# Recognition of a lipoate–protein ligase by a nanobody

A phenylalanine on a β-strand marks this site on a lipoate–protein ligase from Candidatus Thermoplasmatota. Around it lie a tyrosine, an isoleucine and a scattering of charged side chains. The binder is a 124-residue nanobody, numbered sequentially along its chain. All structures and outcomes here are computational predictions, presumably reasonable guesses but not measured results.

The target sequence, possibly one domain of the enzyme: MIMKIKSIYKVPDGKLLKINADIDETNDTIKDININGDFFAYPEESITELEKILQQKNFKRKDIIKIITTFIESKKVQFIGIDAESLTEAIMRCE

The starting nanobody: QVQLQESGGGLVQTGGSLRLSCKASGRTDGISAMAWSRQAPGKQREFVASIMTSDGATYYSGSVKGRFTVSRDNAKETVYLQMNDLKPEDSAVYYCAAKVRISYGSGDKWITYWGRGTQVTVSS

Computed backbone of the complex, before any changes:
């Protein structure tokens, strides 16, 4: 069973985030996720790569923030107007 | 579609100043943010500065903070980068970018448009 959820989140002093996610209800994992917003990323393709990395991962705050933080550090990604905390908040606000 | 045209690049001595301009044309009503980035030979493109259209909030990289100022003229759809106290390490191609919100029946999408770039060369 797939639950389709979404959020729109204005990061304080930051950018607008719009999240769409498909959750596998049988194990509470992310089947698919789309991260949109008026932020910038360097390299530009980083957000698409993060979307793929989040696939099959637990839909749980501690897991998501760890994955995003590790991704940013290991890939030397620079997000402008958002960060690991605000991305995680936007994802966890999906309903 | 949005088109971006940078201008104002050139040669300048260390300690000098330049002002870059980026004029946006086309379907500009969806622009939510504009930014400057730069790329030196053999290096990755890096963030320089950005400005939000909604509230004018600005962001700067640590390497340019206090020396560069980004600003926007809403009436002319133009963003500026005032670069002061220039150093040789500021030499790069400077690119303008715009984040454009596109609304369709199924929801919003943000697309990034890039300009062609303008060369800034700082001599010692």
């Amino acid at each position: 069973m797939i639950m389709k959820i979404k959020s729109i989140y204005k990061v304080p002093d930051g950018k607008l985030l719009k999240i769409n996610a498909d959750i596998d209800e049988t194990n509470d994992t992310i089947k698919d996720i789309n991260i949109n917003g008026d932020f910038f990323a360097y390299p530009e393709e980083s957000i698409t790569e993060l979307e793929k990395i989040l696939q099959q991962k637990n839909f749980k705050r501690k897991d998501i923030i760890k994955i995003i933080t590790t991704f940013i550090e290991s890939k030397k990604v620079q997000f402008i107007g958002i960060d690991a905390e605000s991305l995680t908040e936007a994802i966890m606000r999906c309903e | 579609q949005v088109q971006l045209q940078e201008s104002g690049g050139g040669l300048v001595q260390t300690g000098g100043s330049l002002r870059l301009s980026c004029k946006a044309s086309g379907r500009t009503d969806g622009i939510s943010a504009m930014a400057w980035s730069r790329q030196a030979p053999g290096k990755q493109r890096e963030f320089v500065a950005s400005i939000m259209t909604s509230d004018g909030a600005t962001y700067y990289s640590g390497s340019v903070k206090g020396r560069f100022t980004v600003s926007r003229d809403n009436a002319k759809e133009t963003v500026y980068l005032q670069m002061n106290d220039l150093k040789p390490e500021d030499s790069a191609v400077y690119y303008c970018a715009a984040k454009v919100r596109i609304s369709y029946g199924s929801g919003d999408k943000w697309i990034t448009y890039w300009g062609r770039g303008t060369q800034v060369t700082v001599s010692s």

At the outset, the nanobody's A33, A35, K99 and T112 surround that phenylalanine, the target's F40. Its framework covers target Y42, CDR2 meets target K15, and W110 of CDR3 lies across target L16, K18 and N36 through D38. Each variant is built on and compared with the reference, the best design up to that point.

## S32I/T112R

The modeled complex suggests that S32I/T112R greatly loosens binding. In the reference, S32 of CDR1 rests against target D38, and T112 of CDR3 against F40. Both replacements are bulkier, and arginine brings a charge to an aromatic surface. The variant cannot be placed reliably on the target, so neither mutation can be singled out.

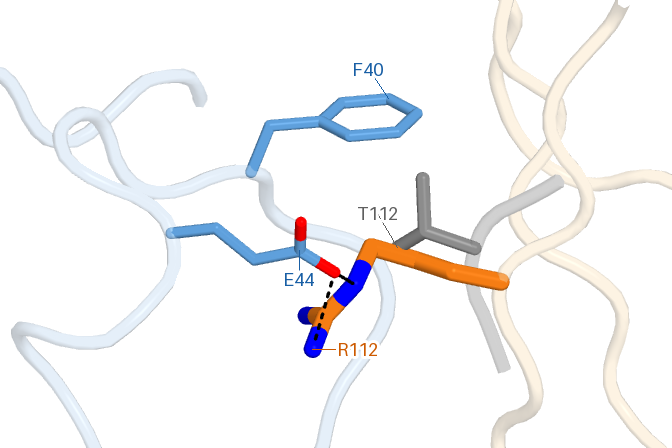
T112R near target F40 and E44, with the old side chain gray, the new one orange and target residues blue. These views use one predicted model apiece and draw its polar contacts as dashes; the text counts only contacts that most of the models share.

## S106K/T112N

Should S106K/T112N be adopted, the target is expected to be held more weakly. CDR3 position 106 makes no lasting contact as serine or lysine. N112 only grazes target F40 and E44, where threonine sat against F40. A polar amide may be a poorer partner for the ring, though the lysine could also contribute.

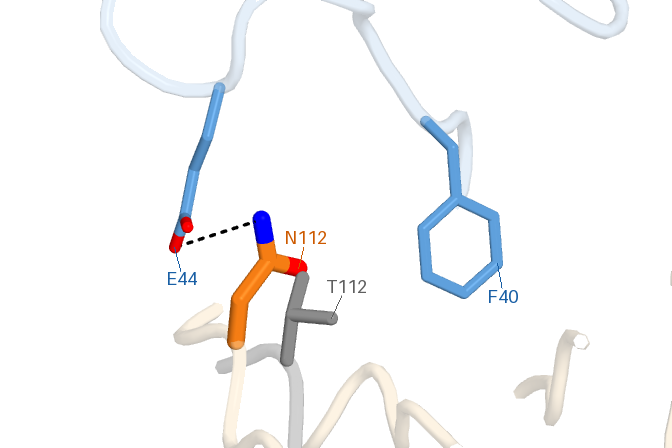
T112N near target F40 and E44.

## S106E

Per the model, S106E moves binding neither up nor down to any clear degree. Glutamate, like serine, finds no regular partner on the target, which probably explains why the charge is tolerated. The starting design remains the reference.

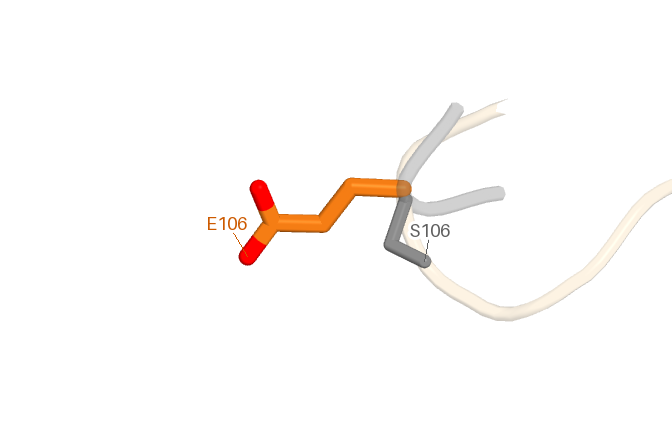
S106E, with no target residue close enough to draw.

## A97W/K99R

The model suggests that A97W/K99R loosens binding sharply. In the reference's CDR3, A97 skims target F40, while K99 lies against D38 and F40 and hydrogen-bonds to the backbone of F39. The variant has no dependable binding geometry. Tryptophan may crowd the ring, or arginine may fail to reproduce the lysine's fit.

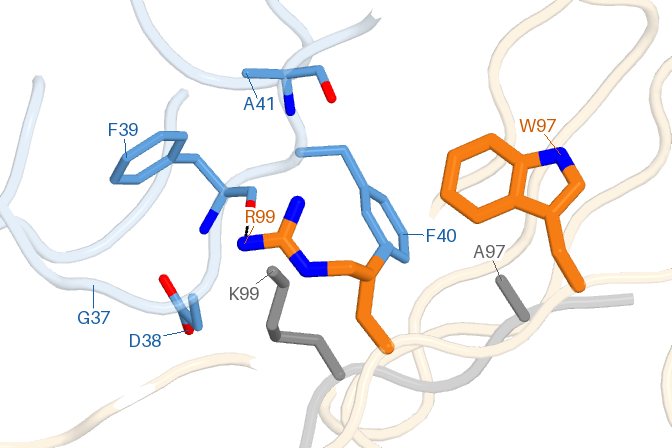
A97W/K99R beside target G37, D38, F39, F40 and A41.

## A35V/G107Q

With A35V/G107Q, the predicted hold on the target is far weaker. The methyl group of CDR1's A35 meets target F40, and G107 in CDR3 brushes target K18. Both mutations enlarge very small residues and could cause crowding, but the modeled complex is too uncertain to show which matters.

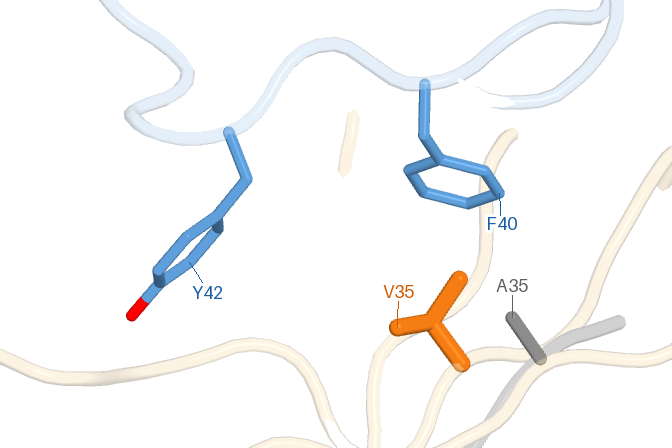
A35V near target F40 and Y42.

## A35L/G107V

Predicted binding moves downward after A35L/G107V. The same positions grow, this time both with nonpolar side chains, and again the model settles on no trustworthy arrangement. Leucine would ordinarily suit a phenylalanine, so space may be limiting, although the loss of glycine is an equally possible cause.

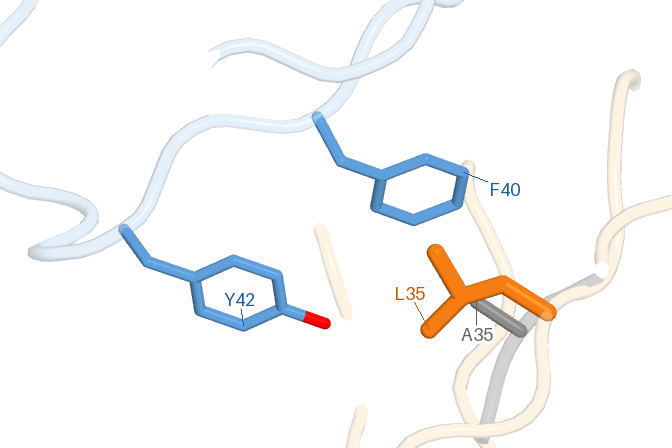
A35L near target F40 and Y42.

## R101N

The modeled complex suggests that R101N leaves binding essentially unchanged. Neither residue at this CDR3 position engages the target consistently. Framework S37 gains a hydrogen bond to target Y42, without evident benefit, and the mutation is not kept.

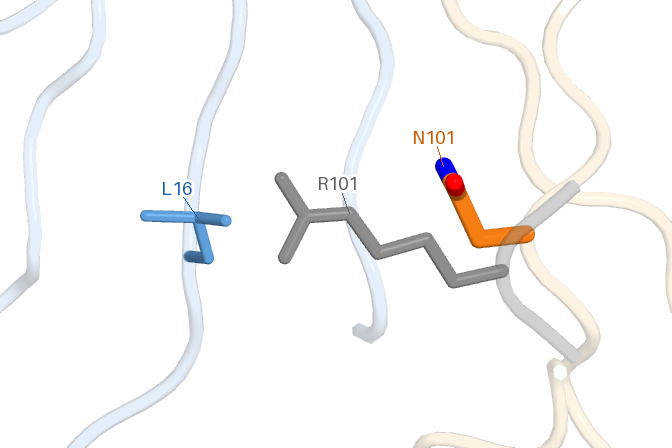
R101N near target L16.

## Y59W

With Y59W in place, the target is predicted to be held more tightly. The CDR2 tyrosine hydrogen-bonds to the backbone of target D13 and rests on K15 and I80. Tryptophan gives up that bond but extends the contact to G14 and G81. Glycines leave the backbone accessible to a flat ring, and the broader coverage apparently outweighs the lost bond. This variant becomes the reference.

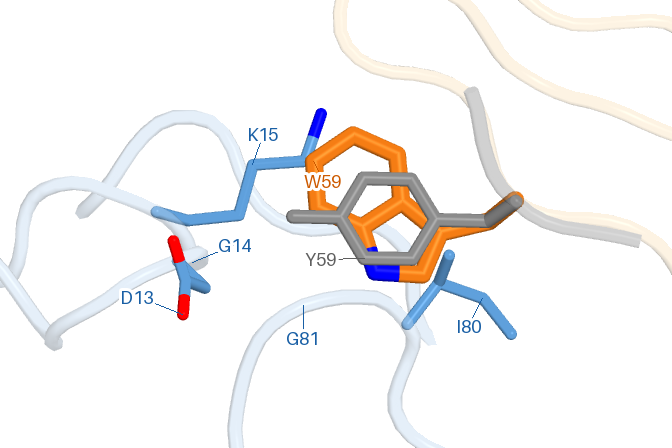
Y59W among target D13, G14, K15, I80 and G81.

## M52D/K109Y

Per the model, M52D/K109Y shifts binding upward. In CDR2, methionine merely leans on target K15, whereas aspartate forms a salt bridge with it. In CDR3, K109 grazes target N36, and tyrosine grazes both N36 and K18. The charge pair is the likelier source of the gain, but removing a positive charge near K18 may help too. Both mutations are carried forward.

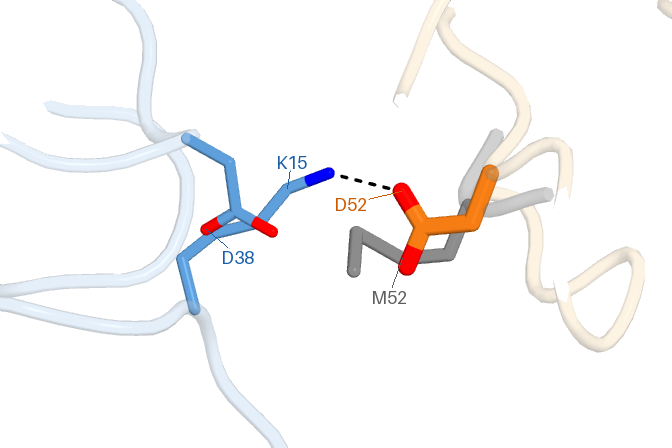
M52D near target K15 and D38.

## D108Q/W110S

The model indicates that D108Q/W110S loosens binding. CDR3 position 108 keeps its backbone hydrogen bond to target K18. S110 retains the backbone bond to N36 and adds hydrogen bonds to G37 and D38, while the nanobody's R101 forms a salt bridge with D38. The indole's contacts with L16 and K18 disappear, however. The new polar bonds seem not to repay that lost surface, though removing the charge at 108 may also cost something.

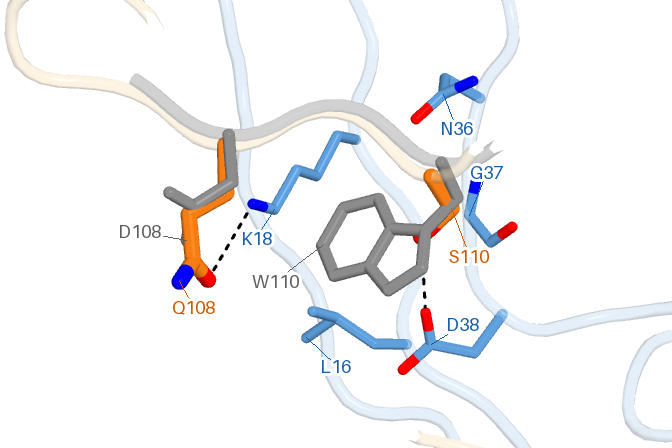
D108Q/W110S beside target L16, K18, N36, G37 and D38.

## A35Y/Y109S

Should A35Y/Y109S be adopted, the expected grip is far weaker. Y35 still meets target F40 and reaches the backbone of D38 with a hydrogen bond, while S109 only skims N36. Elsewhere, A33 leaves F40, W110 loses its backbone bond to N36, and the nanobody's D52 comes close to the like-charged target D38. The large ring plausibly displaces its neighbors, but its effect is not isolated.

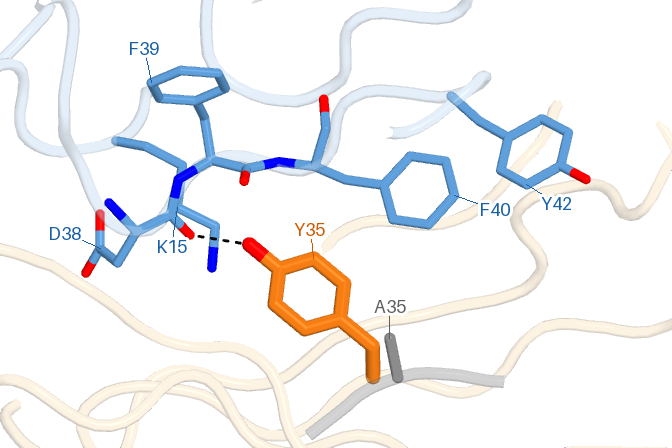
A35Y among target K15, D38, F39, F40 and Y42.

## G105P/I111Y

Computed binding rises after G105P/I111Y. Neither CDR3 position has a persistent target contact, before or after, yet nearby Y109 gains a hydrogen bond to target N34. Proline restricts the backbone, so a better-organized loop is one possible explanation, though the contacts do not establish it. Both mutations join the reference.

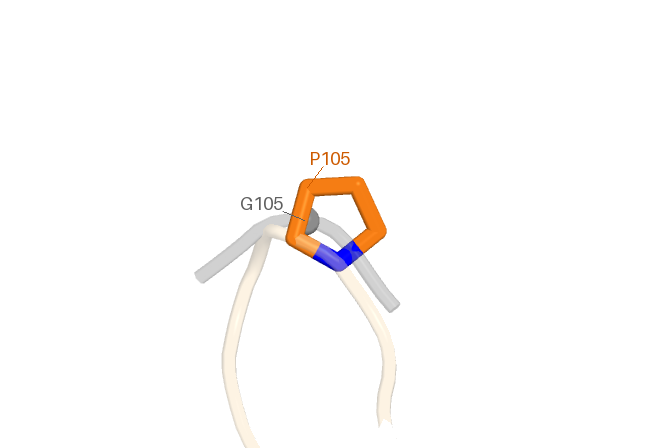
G105P, with no target residue near enough to draw.

## G107V

The modeled complex suggests that G107V weakens binding. Valine grazes target K18 just as glycine does, but Y109 loses its bond to N34 and W110 loses its packing against N36. The loop probably needs glycine's small size or backbone freedom. This may also account for part of the earlier losses in which G107 and A35 change together.

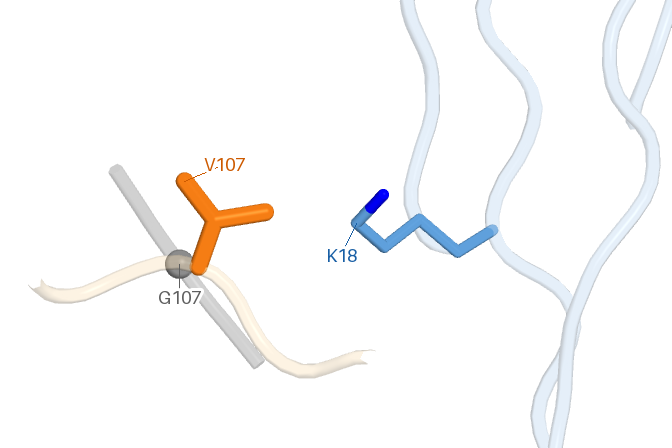
G107V near target K18.

## S50G/T112L

With S50G/T112L, the target is expected to be held more firmly. Glycine gives up a marginal CDR2 contact with target I80. T112 only brushes F40 and E44 in the current reference, whereas leucine settles against F40, a natural nonpolar pairing. The nanobody's S32 also gains hydrogen bonds to target K15 and D38 and nestles against the latter. The mutations share the credit, and both are retained.

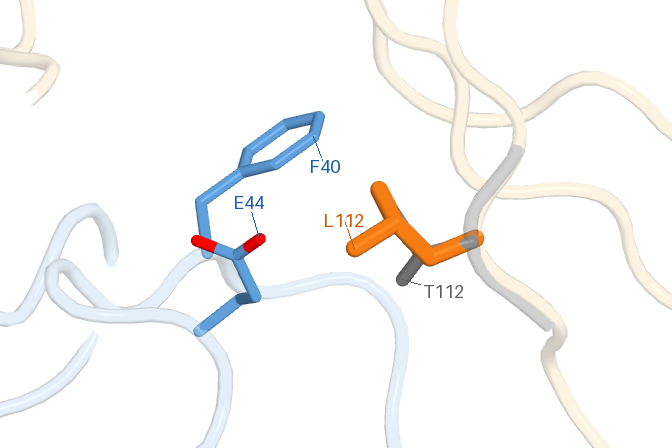
T112L near target F40 and E44.

## S32P/A98L

Per the model, binding falls steeply after S32P/A98L. Proline has neither a hydroxyl nor a backbone NH, and the serine's links to target K15 and D38 vanish. CDR3 position 98 only skims F40 as either alanine or leucine, and W59 loses touch with target G81. The missing serine bonds are the clearest explanation, although leucine may add strain.

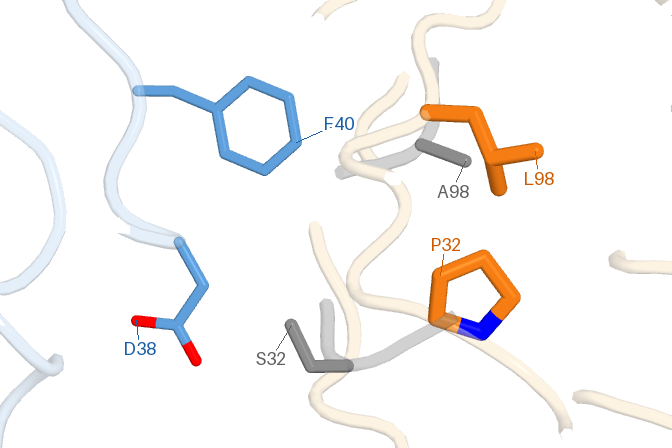
S32P/A98L near target D38 and F40.

## A33I/D52T

The model suggests that A33I/D52T loosens binding greatly. In CDR1, I33 keeps target F40 and also reaches I80, but T52 reduces the salt bridge with K15 to a simple contact. A97, R101 and W110 gain interactions, while S32 loses its bond to K15, K99 its contact with D38, and Y109 its bond to N34. Lost charge pairing and crowding beside F40 could both contribute.

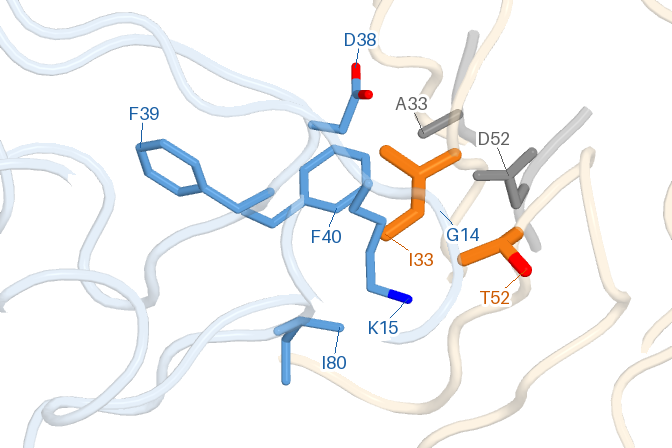
A33I/D52T among target G14, K15, D38, F39, F40 and I80.

## S32L/D55E

If S32L/D55E is adopted, the predicted hold is much weaker. Leucine still touches target D38, but the serine's hydrogen bonds to D38 and K15 are gone. CDR2 position 55 stays clear of the target with either acid. Farther off, F47, D108 and Y109 lose interactions with target Q78, K18 and N34, respectively. A nonpolar side chain against a carboxylate is the likelier culprit.

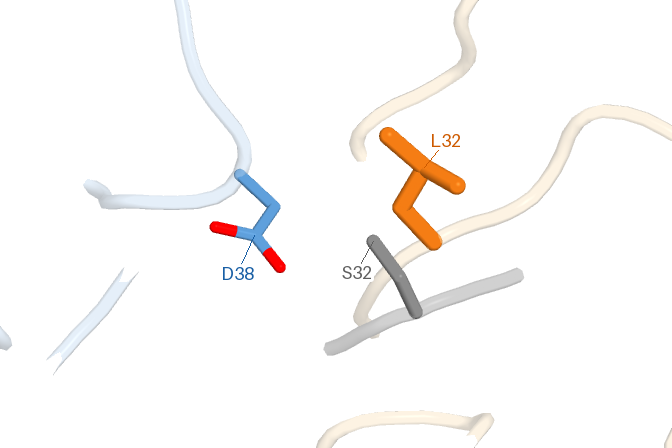
S32L near target D38.

## D52Y

Modeled binding drops sharply after D52Y. Tyrosine lies against target K15 and D38 but cannot form the salt bridge, and S32 loses its interactions with both. New framework contacts, from Q44 to target P43 and from F47 to Q78, do not compensate. Together with the methionine and threonine results, this suggests that position 52 needs a compact, negatively charged side chain.

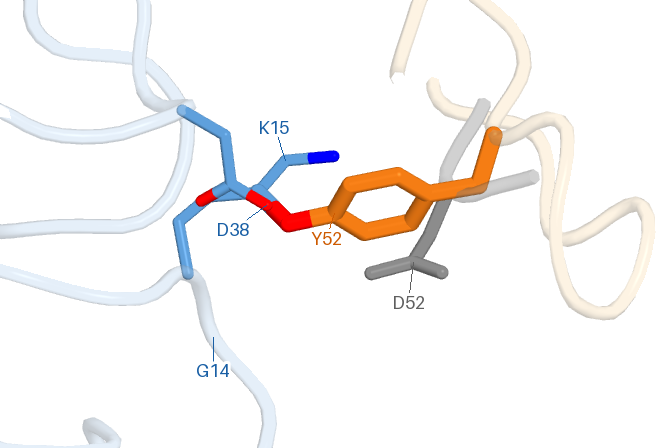
D52Y near target G14, K15 and D38.

## The resulting design

The best design carries S50G/M52D/Y59W/G105P/K109Y/I111Y/T112L. It is predicted to bind far better than the starting nanobody, and its interface is modeled with confidence.

Its sequence: QVQLQESGGGLVQTGGSLRLSCKASGRTDGISAMAWSRQAPGKQREFVAGIDTSDGATWYSGSVKGRFTVSRDNAKETVYLQMNDLKPEDSAVYYCAAKVRISYPSGDYWYLYWGRGTQVTVSS

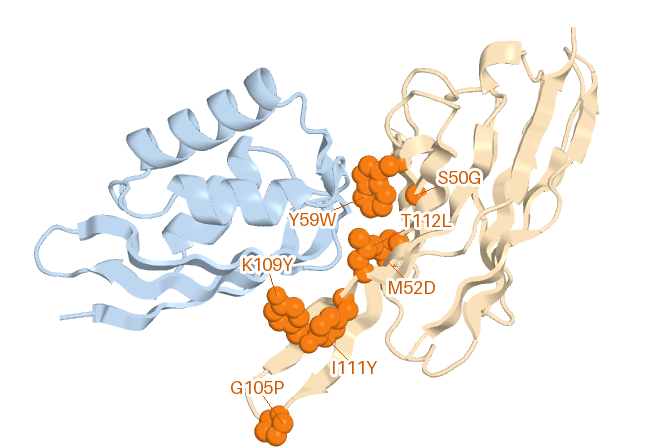
The final complex, with the target pale blue, the nanobody pale orange and side chains that differ from the start as orange spheres.

## What this target asks of a binder

Around the target's F40, the predictions favor a close nonpolar fit: alanines at nanobody positions 33 and 35, leucine at 112, and K99 lying alongside while bonding to the target backbone. Framework S37, F47 and W114 cover target Y42, although no variant tests them.

At the target's K15 and D38, they favor small polar partners, with D52 supplying a salt bridge and S32 hydrogen bonds. Broad aromatic rings suit the flanking surfaces, W59 over target G14, K15, I80 and G81, and W110 over L16, K18 and N36 through D38. CDR3 fares best with glycine at 107, and with P105 and Y111 together, an arrangement in which Y109 reaches target N34.

The predictions disfavor replacing D52 with a neutral residue or G107 with valine. With less certainty, because these mutations come in pairs, they also disfavor extra bulk at 33, 35, 97 or 98, arginine at 99, arginine or asparagine at 112, nonpolar residues at 32, and a small residue at 110. Additional contacts appear to be worth little when they displace the ones already in place.